Student: The target is flavin reductase from Mycobacteroides abscessus: MGLGDAVVRRTNQPPQLKEMGGVLSHVCTGMAVITGHDGCHPIGFLPGPLAAVSVHPAYVSFRPSRSAAIWPLIRATGRMCINILAAGQESVGARFTRRSGNSFADIDWSPAANGTPRLHHCAATIEADLEFEHGTGDDMLVMAYVTAAQAHGRTVLRPPQGLQSTFTTHSALLDPAS

The starting antibody Fv, numbered sequentially along each chain, is: VH: EVQLQESGPSLVKPSQTLSLTCSVTGDVSRYEFWSWIRKFPGNKLEYMGYIDYSGSTYYHPSLKSRISITRDTSKNQHYLQLSSVTTEDTATYYCANWRGSYWGEGTLVTVSA VL: DIVLTQSPATLSVTPGDSVSLSCRASQSVNLMLHWYQQKSHESPRLLIKYIFVQESGIPSRFSGSGSGTDFTLSINSVETEDFGMYFCQQLFNAPSTFGGGTKLEIK

Structure prediction before any mutation:
């Protein structure tokens, strides 16, 4: 009973739609770790560039490499947490660039409402369900439905240089100037 | 297997309130958005609105003053009320999920004196 | 409201022909465009979601393409069961809206 009740508590109503989109657009410019379970253990990886796709209902997209080892395991569950790293969490992000080892050792985390691992001290937390994935050359386009989102008042850790040309259209999507 | 079924009156008089029920059976995500869509004579579809899992609603602007979409999650039902109907509201009414993968069979509602 | 304009209003073809149906949006709808088929006396049936993703169980002869404001549903080698109405829908902003439809009919 708990998860639905917590989400329903967001009953301050339609006036938040534009504000929600703005928040998602901002936090999706940061570096993220996508976390889930392989059935037994928490797992996570750094996705490709993250983007907010629509305002309400909220969707985000990302592009994992076809060769990404962790994404297929999270895909099989269809459920994820997207942890937007805060400034100062560079070492947390680095842990998820490795192919092996216990990425969660010495990292504060706890289960999110959807049961996936939520990393502590992040700038924002997004819980999401897999909507679809579609092959696009060397990577996959993944779209996920946002079931919960919370900003934590911390400065977003910026992603590496070189993502702007690929993601200019993502920013335009959340600012539909009409 | 998910099934949606509309129910309610097939004839409504002008100025009255049209009230329809959508009953959902089968396993569906509790995060579904539930929608009402109508098809006018001449094959024009109009998306009337939806209710999300938090209870928030969003309506087509032309209907905003007359429409109410509500739900009873314990019964797996959601409801459409459209007030002050006219003959221009005669249509086949469908319930569906937001993503469009599940649709009811539709129910023809005629508004006439 | 985002307006979707479908063209042509009616498309008459012979089974075996390949056809393209157009949907144009009044503003960008990102990836949030679906295509439906509706046969006489049936409910709409989702064919293509998110511009180009085929819904489960839909024949491969149906495909979608486009971007921004200009979208196309393609049917490669039309079969007799394909005749009926086709609608596009945008889900970018609530409430969602539909196009006016294209009737695919036998020549």
């Amino acid at each position: 009973m708990g998860l639905g009740d917590a989400v329903v508590r967001r009953t301050n109503q339609p006036p938040q739609l534009k504000e929600m989109g703005g928040v998602l657009s901002h936090v999706c410019t940061g570096m993220a770790v996508i976390t889930g379970h392989d059935g037994c253990h928490p797992i996570g990886f750094l996705p490709g560039p993250l983007a907010a796709v629509s305002v309400h209902p909220a969707y985000v997209s990302f592009r994992p490499s076809r060769s990404a080892a962790i994404w297929p395991l999270i895909r099989a569950t269809g459920r994820m947490c997207i942890n937007i790293l805060a400034a100062g969490q560079e070492s947390v992000g680095a842990r998820f660039t490795r192919r092996s080892g216990n990425s969660f050792a010495d990292i504060d985390w706890s289960p999110a409402a959807n049961g996936t691992p939520r990393l502590h001290h992040c700038a924002a937390t997004i819980e999401a369900d897999l909507e679809f994935e579609h092959g696009t050359g060397d990577d996959m386009l993944v779209m996920a439905y946002v079931t919960a989102a919370q900003a934590h008042g911390r400065t977003v850790l910026r992603p590496p240089q070189g993502l702007q040309s690929t993601f200019t259209t993502h920013s335009a999507l959340l600012d539909p100037a009409s | 297997e998910v099934q949606l079924q509309e129910s309610g009156p097939s004839l409504v008089k002008p100025s009255q309130t049209l009230s329809l029920t959508c009953s959902v059976t089968g396993d569906v995500s509790r995060y579904e958005f539930w929608s009402w869509i109508r098809k006018f004579p001449g094959n024009k579809l109009e998306y009337m609105g939806y209710i999300d899992y938090s209870g928030s609603t969003y309506y087509h602007p032309s209907l905003k003053s007359r429409i109410s979409i509500t739900r009873d999650t314990s019964k797996n039902q959601h409801y459409l009320q459209l007030s002050s109907v006219t003959t221009e509201d005669t249509a086949t009414y469908y319930c569906a999920n937001w993503r469009g993968s599940y649709w009811g069979e539709g129910t023809l509602v005629t508004v006439s004196a | 409201d985002i307006v979707l304009t479908q063209s042509p209003a009616t498309l008459s073809v012979t089974p075996g022909d390949s056809v393209s149906l157009s949907c144009r949006a009044s503003q960008s709808v990102n990836l949030m465009l679906h295509w439906y088929q509706q046969k006489s006396h049936e409910s709409p049936r989702l064919l293509i979601k998110y511009i180009f993703v085929q819904e489960s169980g839909i024949p491969s002869r149906f495909s979608g393409s486009g971007s921004g404001t200009d979208f196309t549903l393609s049917i490669n080698s039309v079969e007799t069961e394909d005749f009926g109405m086709y609608f596009c829908q945008q889900l970018f902003n609530a409430p969602s809206t539909f196009g006016g439809g294209t009737k695919l009919e036998i020549k």

Tutor: All structures and binding effects here are computed predictions, not experimental findings.

Student: What does H:R30I/H:D52N do? In the heavy chain, H:R30 in CDR-H1 has no steady target contact, and H:D52 in CDR-H2 only grazes the target's H56.

Tutor: The pair is expected to hurt. The mutant cannot be placed reliably, and such sparse contacts don't explain why. Both changes remove a charge, but neither can be singled out.

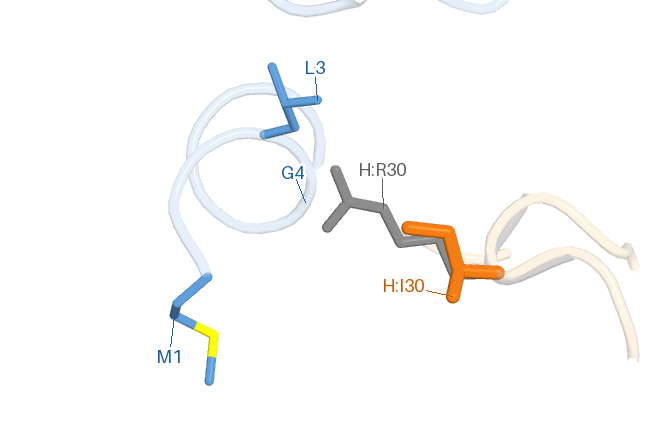
H:R30I, overlaid on the baseline pose near target M1, L3 and G4, with the old side chain gray, the new one orange and target residues blue. In every panel, a dashed line is a polar contact in that particular model; some don't hold up in repeat predictions, and the text doesn't count them.

Student: And H:R99S/L:Y50S? H:R99 in CDR-H3 forms a salt bridge with target E131 and touches Y145. In the light chain, L:Y50 in CDR-L2 hydrogen-bonds to E131 and lies against F132 and M143.

Tutor: This mutant is less likely to bind, by the model, and its position is uncertain. Two short serines probably leave E131 without its partners and uncover the neighboring hydrophobic patch.

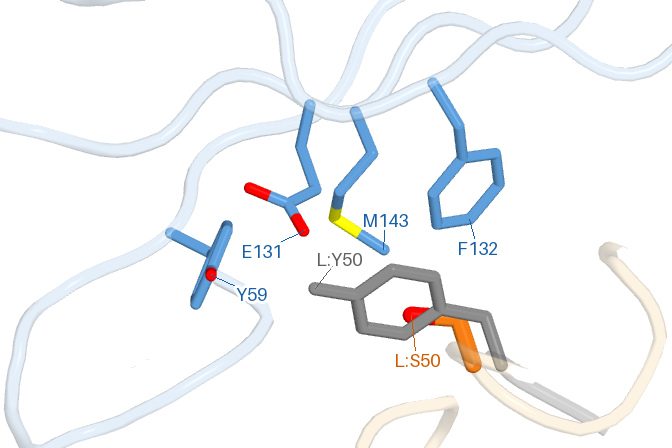
L:Y50S with target Y59, E131, F132 and M143.

Student: What about H:D52L/L:Y50L, replacing the aspartate near target H56 and that same tyrosine?

Tutor: Predicted binding falls, with no trustworthy pose. Leucine is hydrophobic but cannot hydrogen-bond to E131, which may matter, though H:D52L could also contribute.

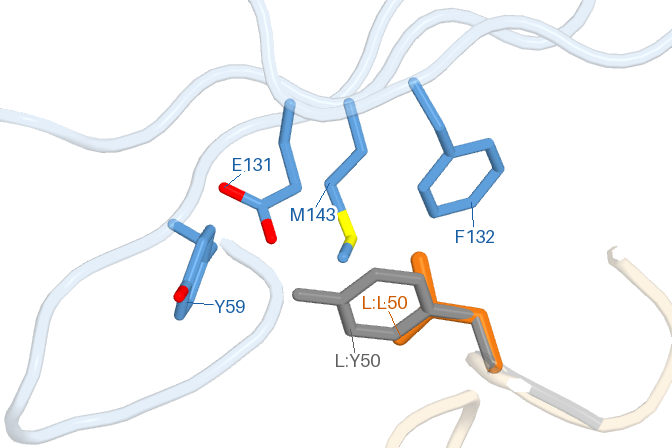
L:Y50L, overlaid on the baseline pose, with target Y59, E131, F132 and M143.

Student: H:Y53D/H:R99S changes the salt-bridging arginine and a CDR-H2 tyrosine resting on target Y145 and T147. How does it fare?

Tutor: The model expects it to hurt and finds no dependable placement. Losing both an aromatic surface and the charge opposite E131 is a plausible cause.

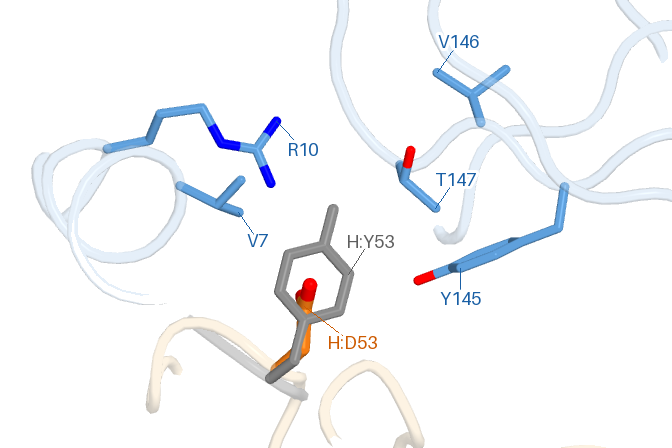
H:Y53D, overlaid on the baseline pose, with target V7, R10, Y145, V146 and T147.

Student: Then H:Y53H/L:F92E? Besides that tyrosine, it replaces a CDR-L3 phenylalanine touching target S54.

Tutor: Binding becomes less likely, by the model, and the pose is unresolved. Both replacements are more polar, and burying glutamate could be costly, but their effects can't be separated.

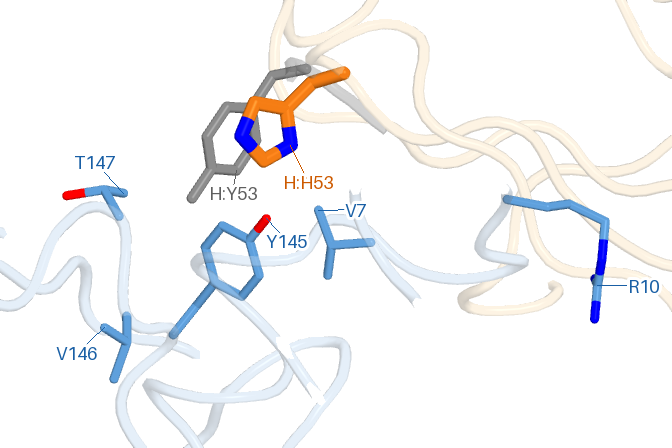
H:Y53H with target V7, R10, Y145, V146 and T147.

Student: How about H:R99K/L:N30M? The arginine pairs with target E131, and L:N30 in CDR-L1 touches target V53 and hydrogen-bonds to its backbone.

Tutor: These changes are expected to hurt, and no clear pose emerges. Lysine keeps the charge but lacks arginine's broad hydrogen-bonding group, while methionine gives up the backbone bond. Either might be responsible.

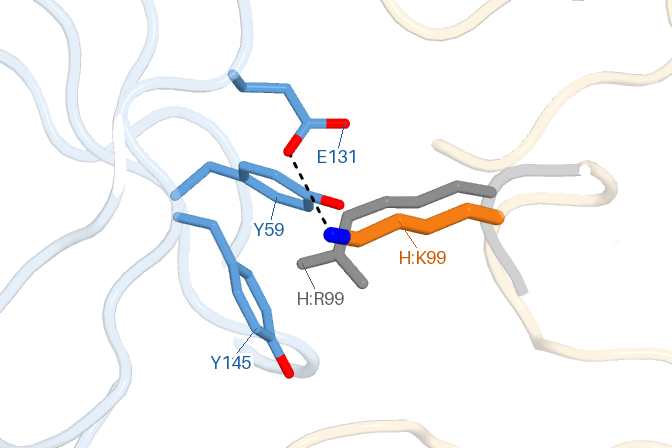
H:R99K with target Y59, E131 and Y145.

Student: What does L:F92I do alone, at the position touching target S54?

Tutor: It is far more likely to bind, by the model, and becomes the baseline. Isoleucine keeps the S54 contact and adds target A172. The pose shifts too, so a smaller, branched hydrophobic side chain may let the whole antibody settle better.

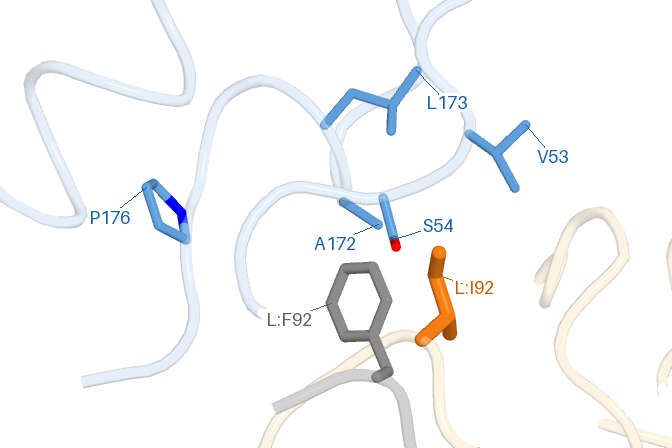
L:F92I with target V53, S54, A172, L173 and P176.

Student: On that baseline, what about H:Y53F/L:N30P? H:Y53 now contacts target P14, while L:N30 only brushes A52, V53 and H170.

Tutor: Predicted binding is about the same, so the baseline stays. The pose moves, with H:F53 keeping P14, L:P30 meeting H170 and L:F52 gaining F132. Neither the tyrosine hydroxyl nor the asparagine amide seems essential here, though opposing effects could cancel.

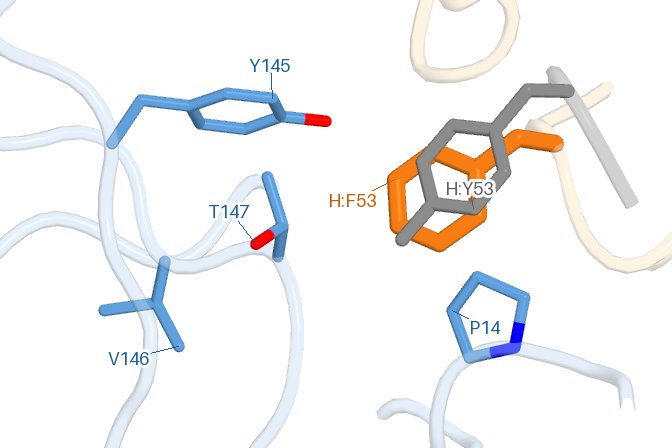
H:Y53F with target P14, Y145, V146 and T147.

Student: And L:Y50R? The tyrosine now hydrogen-bonds to target Y59 as well as E131, and still lies against F132 and M143.

Tutor: That is expected to hurt badly, and the mutant has no reliable placement. Arginine could in principle pair with E131, but it probably cannot replace an aromatic ring against F132 and M143. It might also compete with H:R99 for the same glutamate.

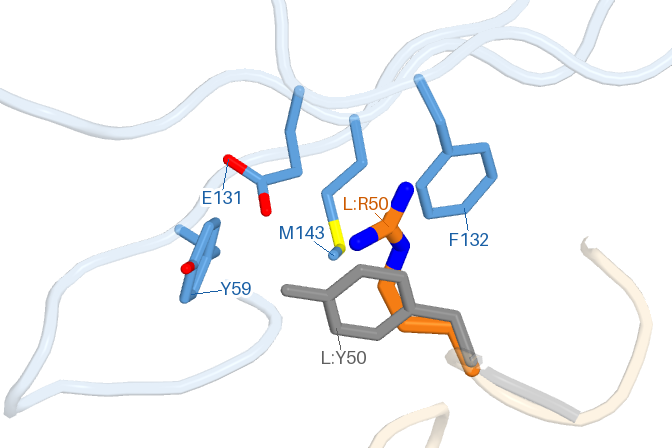
L:Y50R, overlaid on the baseline pose, with target Y59, E131, F132 and M143.

Student: What happens with H:T57A/H:W98Y? H:T57 in CDR-H2 has no steady contact, and H:W98 in CDR-H3 sits against target P57 and Y59.

Tutor: Together they are expected to help, and both enter the baseline. H:A57 still makes no steady contact, and H:Y98 keeps only P57. As the pose shifts, H:Y50 gains a hydrogen bond to target H56, H:Y58 also meets H56, and H:S54 reaches L17. The benefit may come from this reseating of CDR-H2, but neither change can take the credit alone.

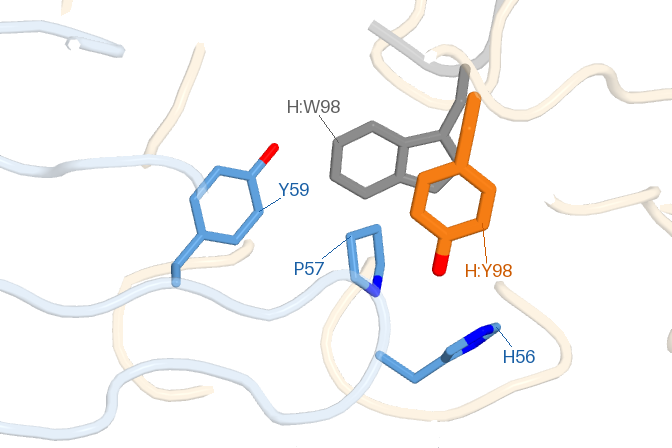
H:W98Y with target H56, P57 and Y59.

Student: What about H:Y50L? This CDR-H2 tyrosine touches target H56 and makes that hydrogen bond.

Tutor: The mutant is more likely to bind, by the model, so the change is carried forward. Leucine hardly reaches H56, and L:I92 loses S54. However, L:A94 gains a backbone-to-backbone hydrogen bond with H56, and L:F52 gains contact with F132. Removing the ring perhaps lets the H56 loop approach CDR-L3, trading a side-chain bond for a better-placed backbone one.

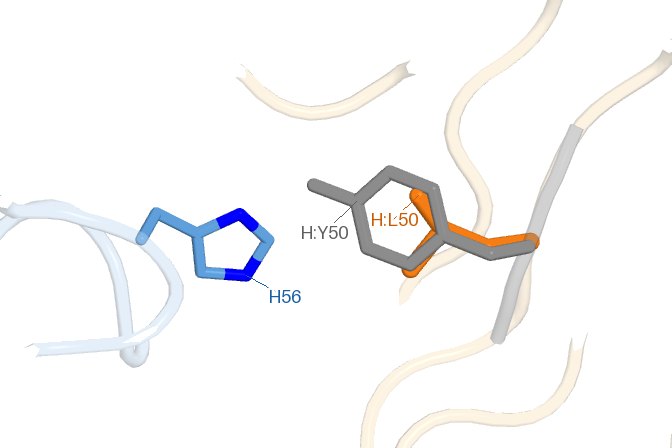
H:Y50L with target H56.

Student: And H:Y58N, at another CDR-H2 tyrosine, which lies against target K18 and H56?

Tutor: The model expects it to hurt, so it is not kept. Asparagine holds no steady target contact. It is probably too short to replace a broad ring, which suits both lysine's long side chain and the face of a histidine.

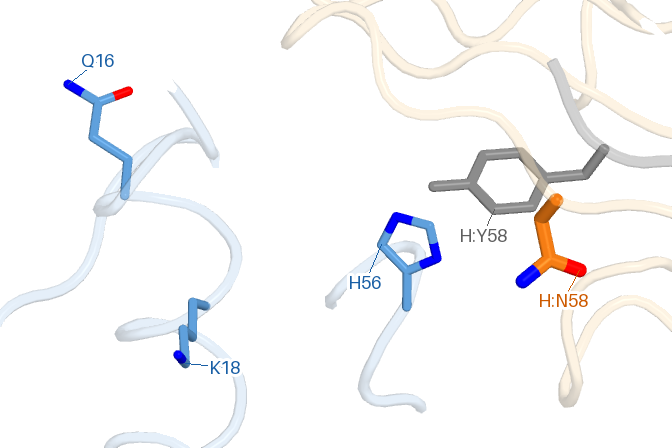
H:Y58N with target Q16, K18 and H56.

Student: How does L:Y50W fare? The tyrosine contacts target Y59, E131, F132 and M143, hydrogen-bonding to the first two.

Tutor: It is about as likely to bind, by the model, and tyrosine stays. Tryptophan keeps those contacts and the bond to E131. It loses the bond to Y59, but H:R99 gains one there and also lies against E131. Given the serine, leucine and arginine mutants, this site seems to suit an aromatic ring that can donate a hydrogen bond.

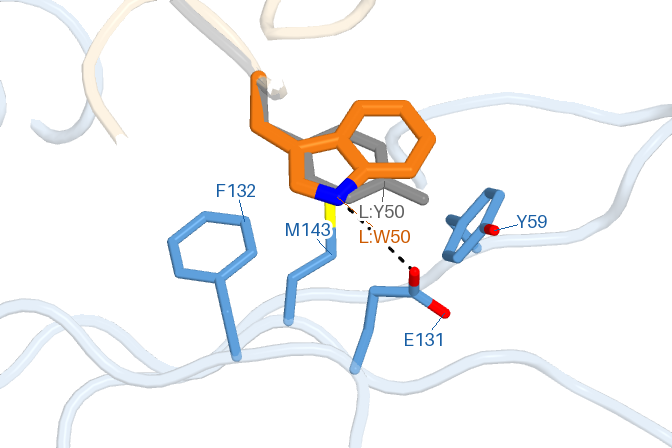
L:Y50W with target Y59, E131, F132 and M143.

Student: What about H:Y98W, restoring tryptophan where tyrosine touches target P57?

Tutor: Predicted binding hardly changes, and the baseline stands. Tryptophan also rests on P57, although H:S54 loses target L17, L:M32 loses S54 and L:F52 loses F132. Either ring seems adequate against the proline. That hints that H:T57A mattered in the earlier pair, but H:Y50L has since altered the setting, so it isn't proof.

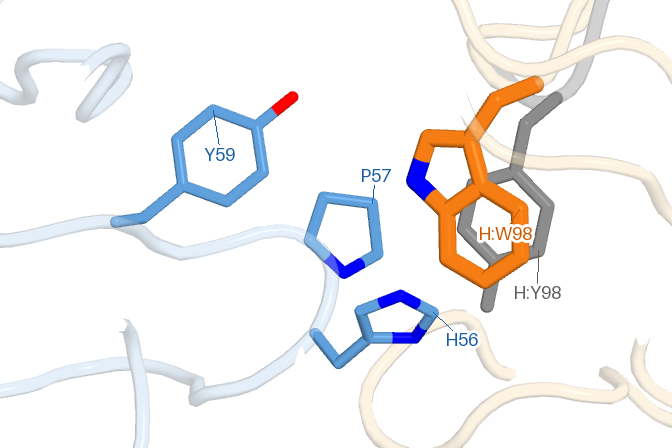
H:Y98W with target H56, P57 and Y59.

Student: Which design is best overall?

Tutor: The one carrying H:Y50L/H:T57A/H:W98Y/L:F92I. It has a confidently modelled interface and is far more likely to bind than the starting antibody, by the model. Its sequence is: VH: EVQLQESGPSLVKPSQTLSLTCSVTGDVSRYEFWSWIRKFPGNKLEYMGLIDYSGSAYYHPSLKSRISITRDTSKNQHYLQLSSVTTEDTATYYCANYRGSYWGEGTLVTVSA VL: DIVLTQSPATLSVTPGDSVSLSCRASQSVNLMLHWYQQKSHESPRLLIKYIFVQESGIPSRFSGSGSGTDFTLSINSVETEDFGMYFCQQLINAPSTFGGGTKLEIK

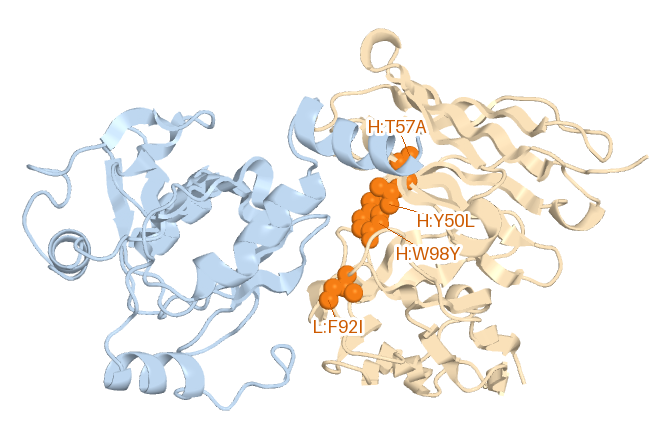
The whole final complex, with the target pale blue, the binder pale orange and side chains that differ from the start as orange spheres.

Student: So what does this target want from a binder?

Tutor: Around target Y59, E131, F132 and M143, the predictions favor tyrosine or tryptophan at L:50. H:R99 supplies the salt bridge to E131 and looks worth keeping, although it is only ever replaced alongside another residue. L:L31, L:M32, L:F52 and L:V53 add hydrophobic contacts along the target's strands, and H:Y31 meets Y145 and T147, but these positions are not varied.

Around target L17, K18, H56 and P57, the predictions favor tyrosine at H:58 and either tyrosine or tryptophan at H:98. H:F33 adds another ring, H:D52 hydrogen-bonds to H56, and L:A94 bonds to its backbone. Smaller hydrophobic residues are preferred at H:50 and L:92, leucine and isoleucine respectively, perhaps because they leave room for the partners to fit together. Alanine at H:57 belongs to the favored design, though its own role is unsettled.

The predictions argue most clearly against arginine at L:50 and asparagine at H:58. With less certainty, because the evidence comes from paired changes, they also disfavor serine or leucine at L:50, replacing H:D52 or H:R99, aspartate or histidine at H:53, and glutamate at L:92.